Q: How does a binder grip a site made of exposed strand backbone, polar side chains and a few aliphatic ones? The target is an archaeal peptidase S24/S26A/S26B/S26C domain-containing protein, and the binder is a nanobody.

Target: MNPQRVQISGNSMWPTFPEGTLFTLETNPKEIKEHDLVLAIHPNSSDVKIVKRIQSINGEWVFVVGDNPDPLSSDDSHNFGPIHIDNILGICTPLME

Starting binder: QVQLVESGGGLVQAGGSLRLSCAASGFTFSLRAFGWYRQAPGKQRELVAAIYGSDVKIYADFVEGRFTISRGNAKNTVYLQMNSLSVEDTAVYYCATSDGTSRDGAFGYWGQGTQVTVSS

Co-folded model of the target and the binder:
């Protein structure tokens, strides 16, 4: 597998990461933890991928959130509930430049 | 019926640019995942870039910032802008889209491809 870069769109991770921010993707991570930034499959459509921050983990279920304090800015677990860990595709690390 | 038609390929000198277009029909365009793949003679087909319903984008590492995938405004078109082309980019480029039912990685519909040839 060739390594991959992920580019976000929209403001759900503002102010931490503005629209267009690039990340490297660590696929199939051995561990995930609270506060990790992750690429995940939206639970309601496999065609929709999201980049969100892990707020909490309970068993195999992960509550993901956008960093933006405006609740209308992020379609995340506040809307669709926790997601199963199998929907986590990898950990995103911002490119410094 | 789902149809994908690529265009915009051709012969270009190294260092040049091309913009590939993928015209899509037969389905609802918004929120659908699309990918651009390429296949050079004797090589395996490989992902170049993908765009998902959230407009999150993924690029192969070899793209190195040279290519940009995008959606056309309400026109059922996906683009691949290719800059700083080199001979190693010579391949047939394919547009692909999901069948709308797969969890991950299942681009089930493919165009016929457009040839990109980069000369030195």
């Amino acid at each position: 597998m060739n390594p991959q870069r992920v580019q976000i769109s929209g403001n759900s991770m503002w102010p931490t990461f503005p629209e267009g921010t690039l990340f490297t993707l660590e696929t199939n991570p051995k561990e995930i933890k609270e506060h990790d930034l992750v690429l995940a499959i939206h639970p309601n459509s496999s065609d929709v991928k999201i980049v969100k921050r892990i707020q909490s983990i309970n068993g195999e279920w992960v509550f993901v959130v956008g960093d933006n304090p405006d609740p209308l800015s992020s379609d995340d677990s506040h809307n669709f509930g926790p997601i199963h860990i199998d929907n986590i595709l990898g950990i995103c690390t911002p490119l410094m430049e | 019926q789902v149809q994908l038609v690529e265009s915009g390929g051709g012969l270009v000198q190294a260092g040049g640019s091309l913009r590939l277009s993928c015209a899509a029909s037969g389905f609802t365009f918004s929120l659908r995942a699309f990918g651009w793949y390429r296949q050079a003679p004797g090589k395996q087909r490989e992902l170049v870039a993908a765009i998902y319903g959230s407009d999150v984008k993924i690029y192969a590492d070899f793209v190195e910032g040279r290519f940009t995938i995008s959606r056309g405004n309400a026109k059922n078109t996906v683009y691949l802008q290719m800059n700083s082309l080199s001979v190693e980019d010579t391949a047939v480029y394919y547009c692909a889209t999901s069948d709308g039912t797969s969890r991950d990685g299942a681009f089930g519909y493919w165009g016929q491809g457009t040839q990109v040839t980069v000369s030195s």

A: Largely through backbone hydrogen bonds. With each chain numbered sequentially, binder Lys57 and Tyr59 in CDR2 and Asp61 in the framework pair with target Gln7, Arg5 and Pro3. All three CDR loops also meet target Asp47. Nothing here is measured in an assay; the structures and the effects on binding are all computed.

Q: If the binder takes threonine 28 to aspartate, in CDR1, what do you anticipate?

A: A predicted improvement, making this the running best. Neither residue has a steady target contact, so the effect is probably indirect. Binder Asp55 gains a backbone hydrogen bond with target Ser9, and binder Tyr52 and Val56 settle against target Val48 and Lys49, respectively. Binder Ser54 loses its bond to that lysine's backbone.

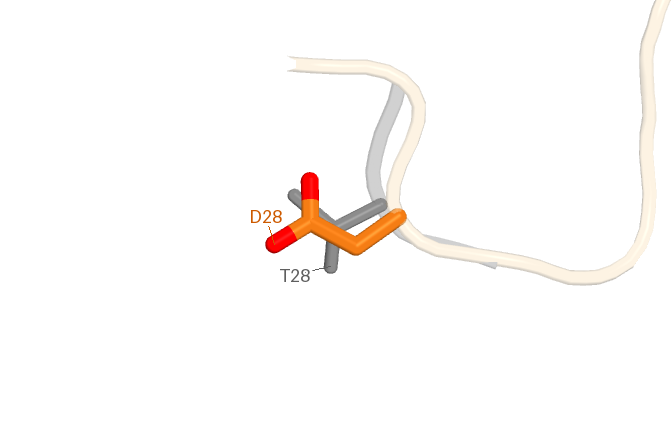
Threonine 28 to aspartate, with the old side chain gray and the new one orange; target residues, blue in other close-ups, are too distant to draw. Throughout, dashed lines are the polar contacts of just the one model drawn; a bond that most other predictions lack is treated as absent in the text.

Q: Does serine 102 to arginine, in CDR3, weaken or strengthen binding?

A: Neither, as modelled, so serine stays. Both residues make a backbone hydrogen bond to target Ser46, and the long, charged side chain adds no contact.

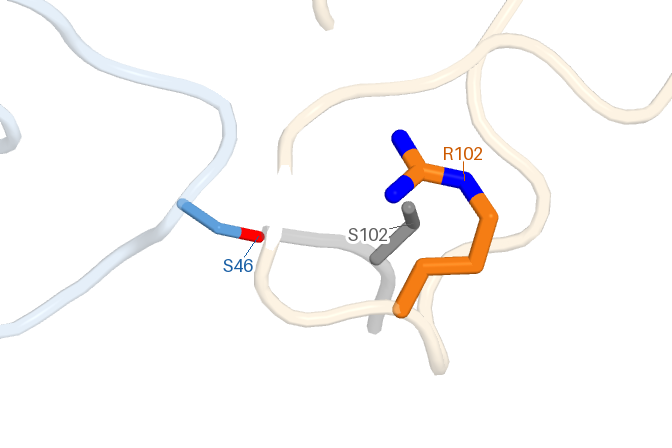
Serine 102 to arginine, with target Ser46.

Q: What happens if we go with alanine 33 to asparagine, in CDR1?

A: Predicted binding gets much weaker, and the swap is dropped. Alanine rests against target Asp47, perhaps in a space too tight for an amide. The mutant has no reliable modelled placement, so that remains an inference.

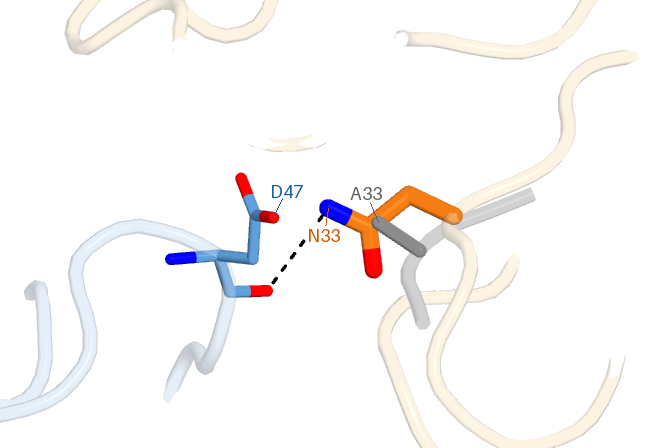
Alanine 33 to asparagine, with target Asp47.

Q: What would you expect from serine 102 to phenylalanine?

A: A large predicted decline, so serine stays again. The binder cannot be placed with confidence, leaving the bond to target Ser46 uncertain. Since arginine is tolerated, the rigid, hydrophobic ring may matter more than size alone.

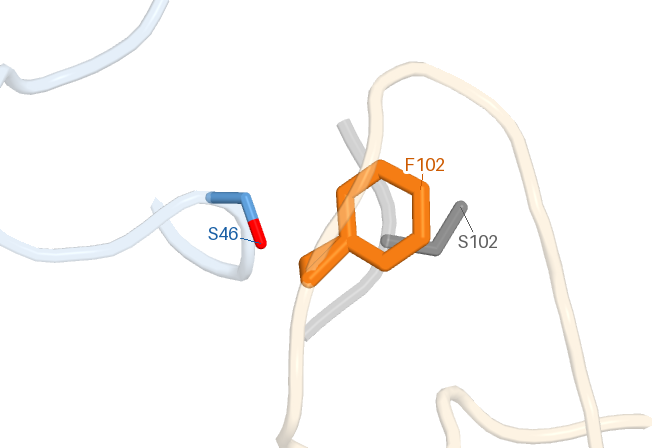
Serine 102 to phenylalanine, with target Ser46.

Q: Is binding stronger or weaker with serine 54 to proline, in CDR2?

A: Stronger in the prediction, and this mutant becomes the running best. Either residue only grazes target Ser9. Binder Val56 now reaches target Leu39, while binder Gly53 loses its backbone bond with target Asp47. Proline restricts the backbone and may hold the loop in a shape that favors the new hydrophobic contact.

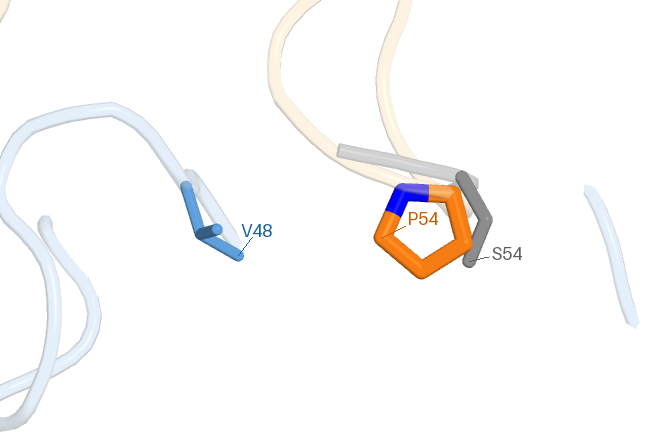
Serine 54 to proline, with target Val48.

Q: What happens with leucine 31 to isoleucine, in CDR1?

A: Computed binding is roughly unchanged, so leucine remains. It brushes target Asp47 and Val48, while its isomer brushes only Asp47. Binder Gly53 regains its bond with that aspartate, without evident benefit.

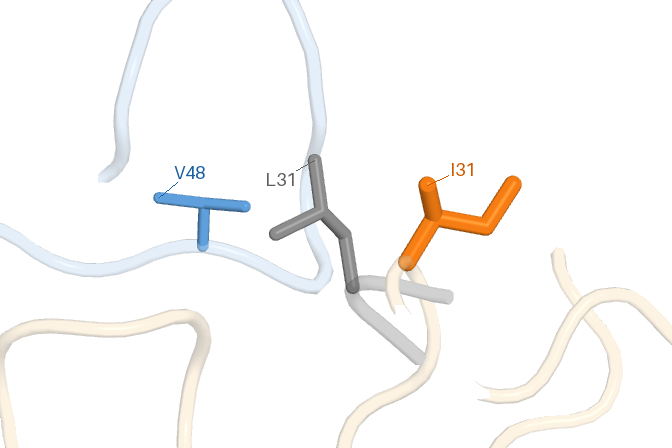
Leucine 31 to isoleucine, with target Val48.

Q: With proline in place, what do you anticipate from serine 102 to arginine?

A: Essentially no predicted change, and the running best stands. Both residues now only skim target Ser46, so the added charge seems to have no partner. The binder's Gly53 bond returns here too.

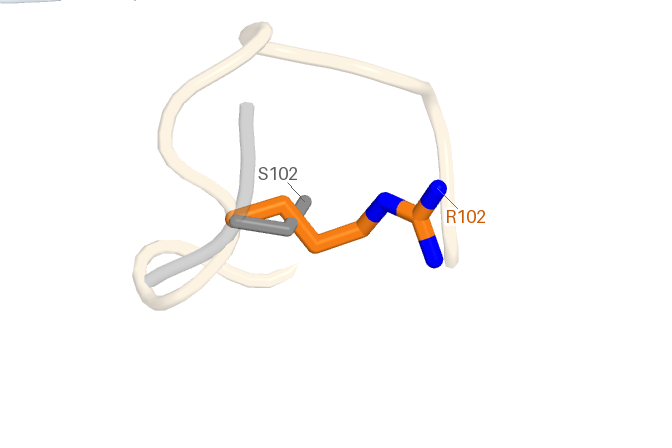
Serine 102 to arginine, with no target residue near enough to draw.

Q: Does phenylalanine 34 to leucine, in CDR1, weaken or strengthen binding?

A: It strengthens predicted binding and joins the running best. Neither residue steadily touches the target, so the contacts do not explain the gain. This position usually faces a nanobody's core, where a smaller side chain might adjust how the loop sits.

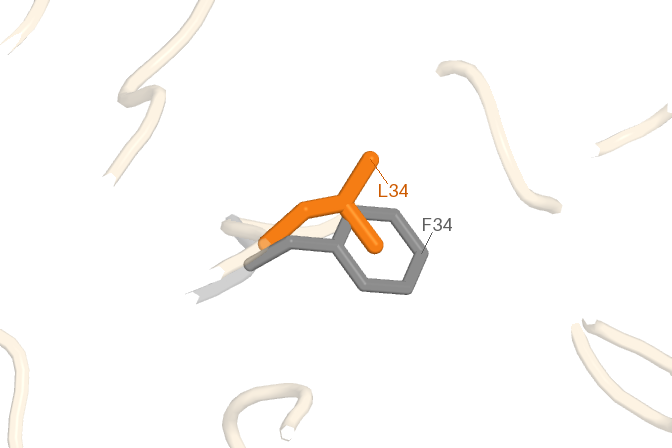
Phenylalanine 34 to leucine, with no target residue near enough to draw.

Q: What if we go with tyrosine 52 to alanine, in CDR2?

A: Modelled binding gets far weaker, so tyrosine stays. Alanine keeps both the backbone bond and the packing with target Lys49, but binder Ala33 and Val56 lose target Asp47 and Leu39, respectively. New contacts from binder Asp55 to target Ser9 and binder Val56 to target Val51 apparently cannot compensate.

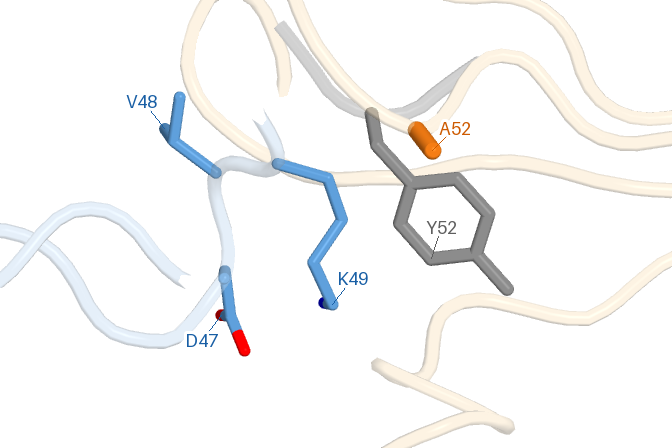
Tyrosine 52 to alanine, with target Asp47, Val48 and Lys49.

Q: And what would you expect from tyrosine 52 to glutamine?

A: A steep predicted decline, and it is set aside. Glutamine keeps those contacts with target Lys49 and even adds a hydrogen bond, yet binder Ala33 again loses target Asp47. Together, these mutants suggest that the aromatic ring supports neighboring packing in a way that neither a methyl nor a flexible amide can.

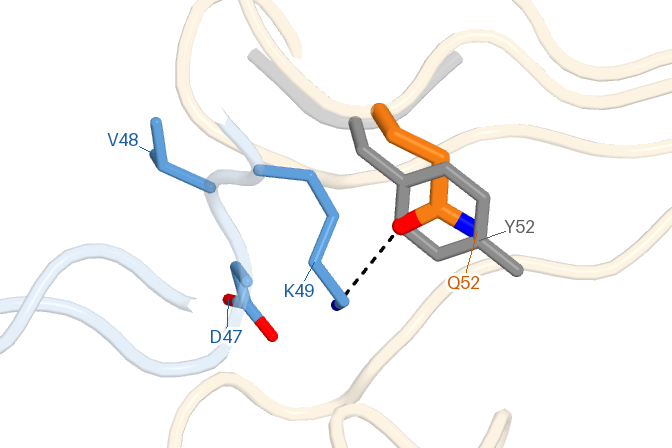
Tyrosine 52 to glutamine, with target Asp47, Val48 and Lys49.

Q: Does isoleucine 58 to tyrosine, in CDR2, strengthen or weaken binding?

A: It greatly weakens computed binding, so isoleucine remains. Both lie against target Gln4, and tyrosine adds a hydrogen bond to it. However, the binder shifts, and its Asp61 loses the backbone bond with target Pro3. The ring may be too bulky for the original alignment.

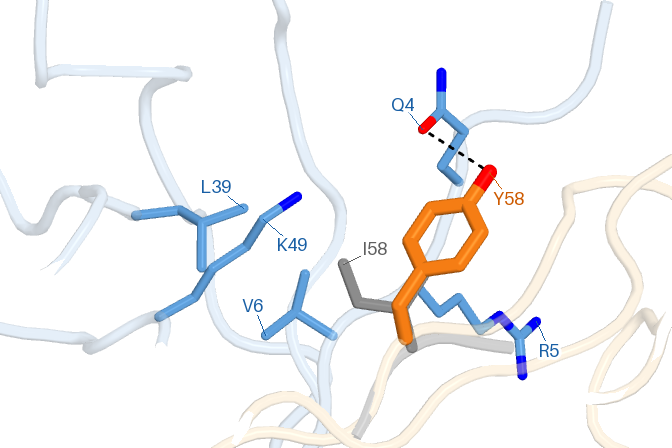
Isoleucine 58 to tyrosine, with target Gln4, Arg5, Val6, Leu39 and Lys49.

Q: What happens next door with tyrosine 59 to arginine?

A: Predicted binding gets weaker, and tyrosine is kept. The backbone bond with target Arg5 survives, but the side chain leaves target Gln7 for Leu22, while binder Glu46 gains a hydrogen bond to target Asn2. A flat ring against Gln7 seems worth more than these replacements.

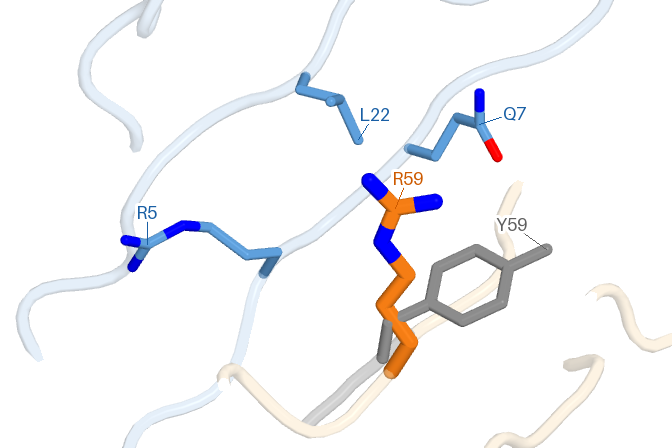
Tyrosine 59 to arginine, with target Arg5, Gln7 and Leu22.

Q: What do you anticipate from proline 54 to glutamine?

A: A modelled decline, so proline stays. Glutamine turns a faint touch on target Ser9 into a backbone hydrogen bond, binder Gly53 regains target Asp47, and binder Tyr52 meets target Val48. But Tyr52 loses its backbone bond with target Lys49, and binder Val56 leaves target Leu39, which again suggests that proline shapes the loop.

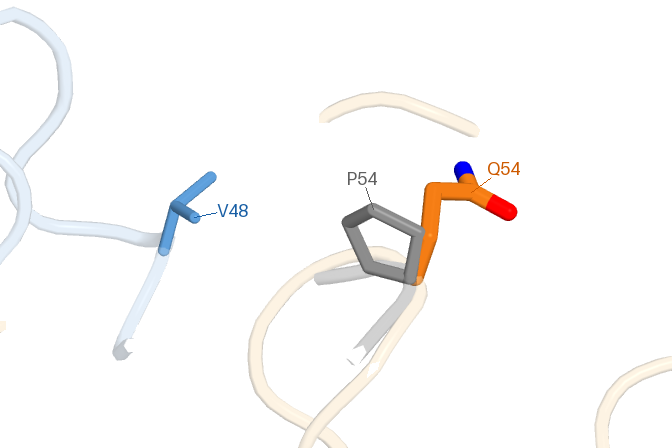
Proline 54 to glutamine, with target Val48.

Q: Does arginine 103 to phenylalanine, in CDR3, weaken or strengthen binding?

A: Neither; the prediction is steady, and arginine remains. It leans on target Asp86, whereas phenylalanine only grazes target Ser46. Despite their opposite charges, the arginine and aspartate appear to contribute little.

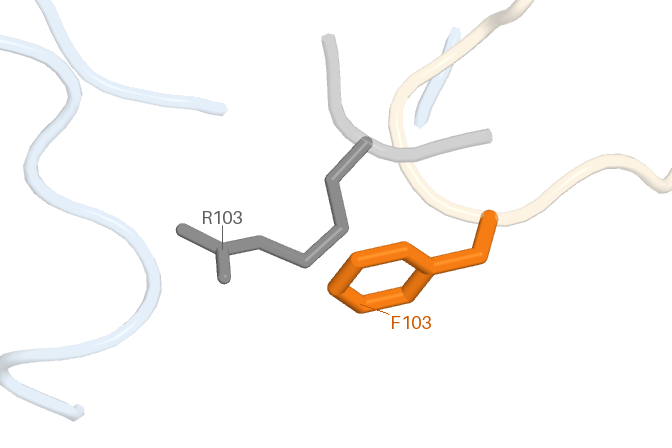
Arginine 103 to phenylalanine, with the old binder laid onto the new pose and no target residue near enough to draw.

Q: What happens if we take lysine 57 to arginine, in CDR2?

A: Expected binding hardly moves, so lysine is kept. Both positive residues bond with target Gln7 through the backbone, which the swap preserves.

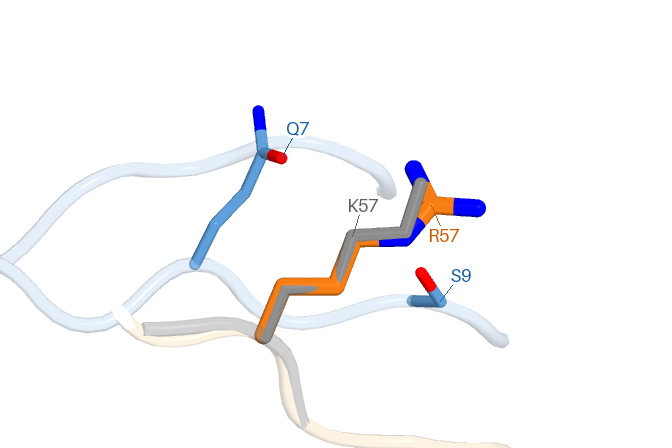
Lysine 57 to arginine, with target Gln7 and Ser9.

Q: What would you expect from isoleucine 58 to aspartate?

A: A large predicted decline, so isoleucine stays. Aspartate still lies against target Gln4 and adds a hydrogen bond, so the contacts alone do not explain it. Shielding a charge from water may be costly. Given the tyrosine result too, this spot seems to prefer a medium-sized, nonpolar side chain.

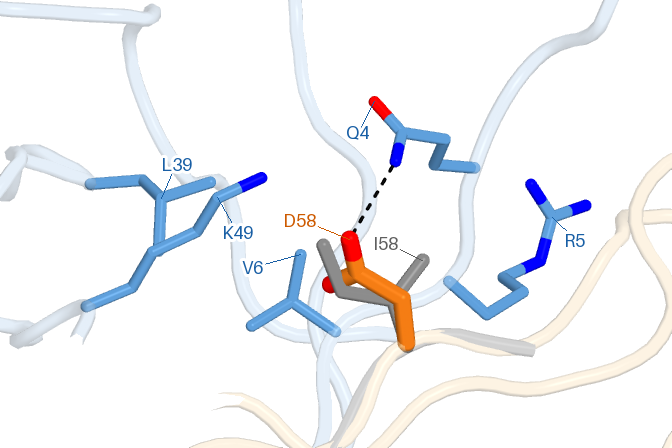
Isoleucine 58 to aspartate, with target Gln4, Arg5, Val6, Leu39 and Lys49.

Q: Which design ranks highest overall?

A: The one combining threonine 28 to aspartate, serine 54 to proline and phenylalanine 34 to leucine. Its predicted binding is far better than the start's, and its interface is modelled with confidence.

Final binder: QVQLVESGGGLVQAGGSLRLSCAASGFDFSLRALGWYRQAPGKQRELVAAIYGPDVKIYADFVEGRFTISRGNAKNTVYLQMNSLSVEDTAVYYCATSDGTSRDGAFGYWGQGTQVTVSS

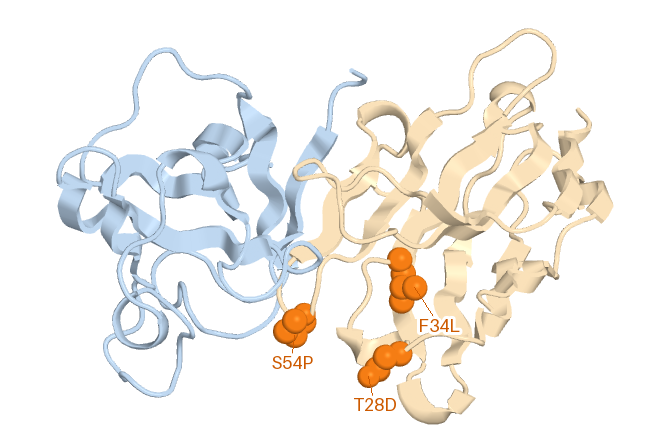
The final complex, with the target pale blue, the binder pale orange and side chains that differ from the start as orange spheres.

Q: So what does this target want from a binder?

A: The predictions favor backbone pairing from binder Tyr52, Asp55, Lys57, Tyr59 and Asp61 to target Lys49, Ser9, Gln7, Arg5 and Pro3, respectively. Around it, binder Val56 covers target Leu39, Lys49 and Ile50, binder Asp61 forms a salt bridge with target Arg5, and binder Ala33 and Ser98 hold target Asp47.

Among binder side chains, they favor a small alanine at 33, tyrosine rings at 52 and 59, and aliphatic isoleucine at 58, with apparently indirect help from Asp28, Leu34 and Pro54. Positions 31, 57 and 103 tolerate the swaps tried, and 102 accepts arginine but not phenylalanine. Above all, they argue against trading well-fitted packing at 52 or 58 for an extra hydrogen bond.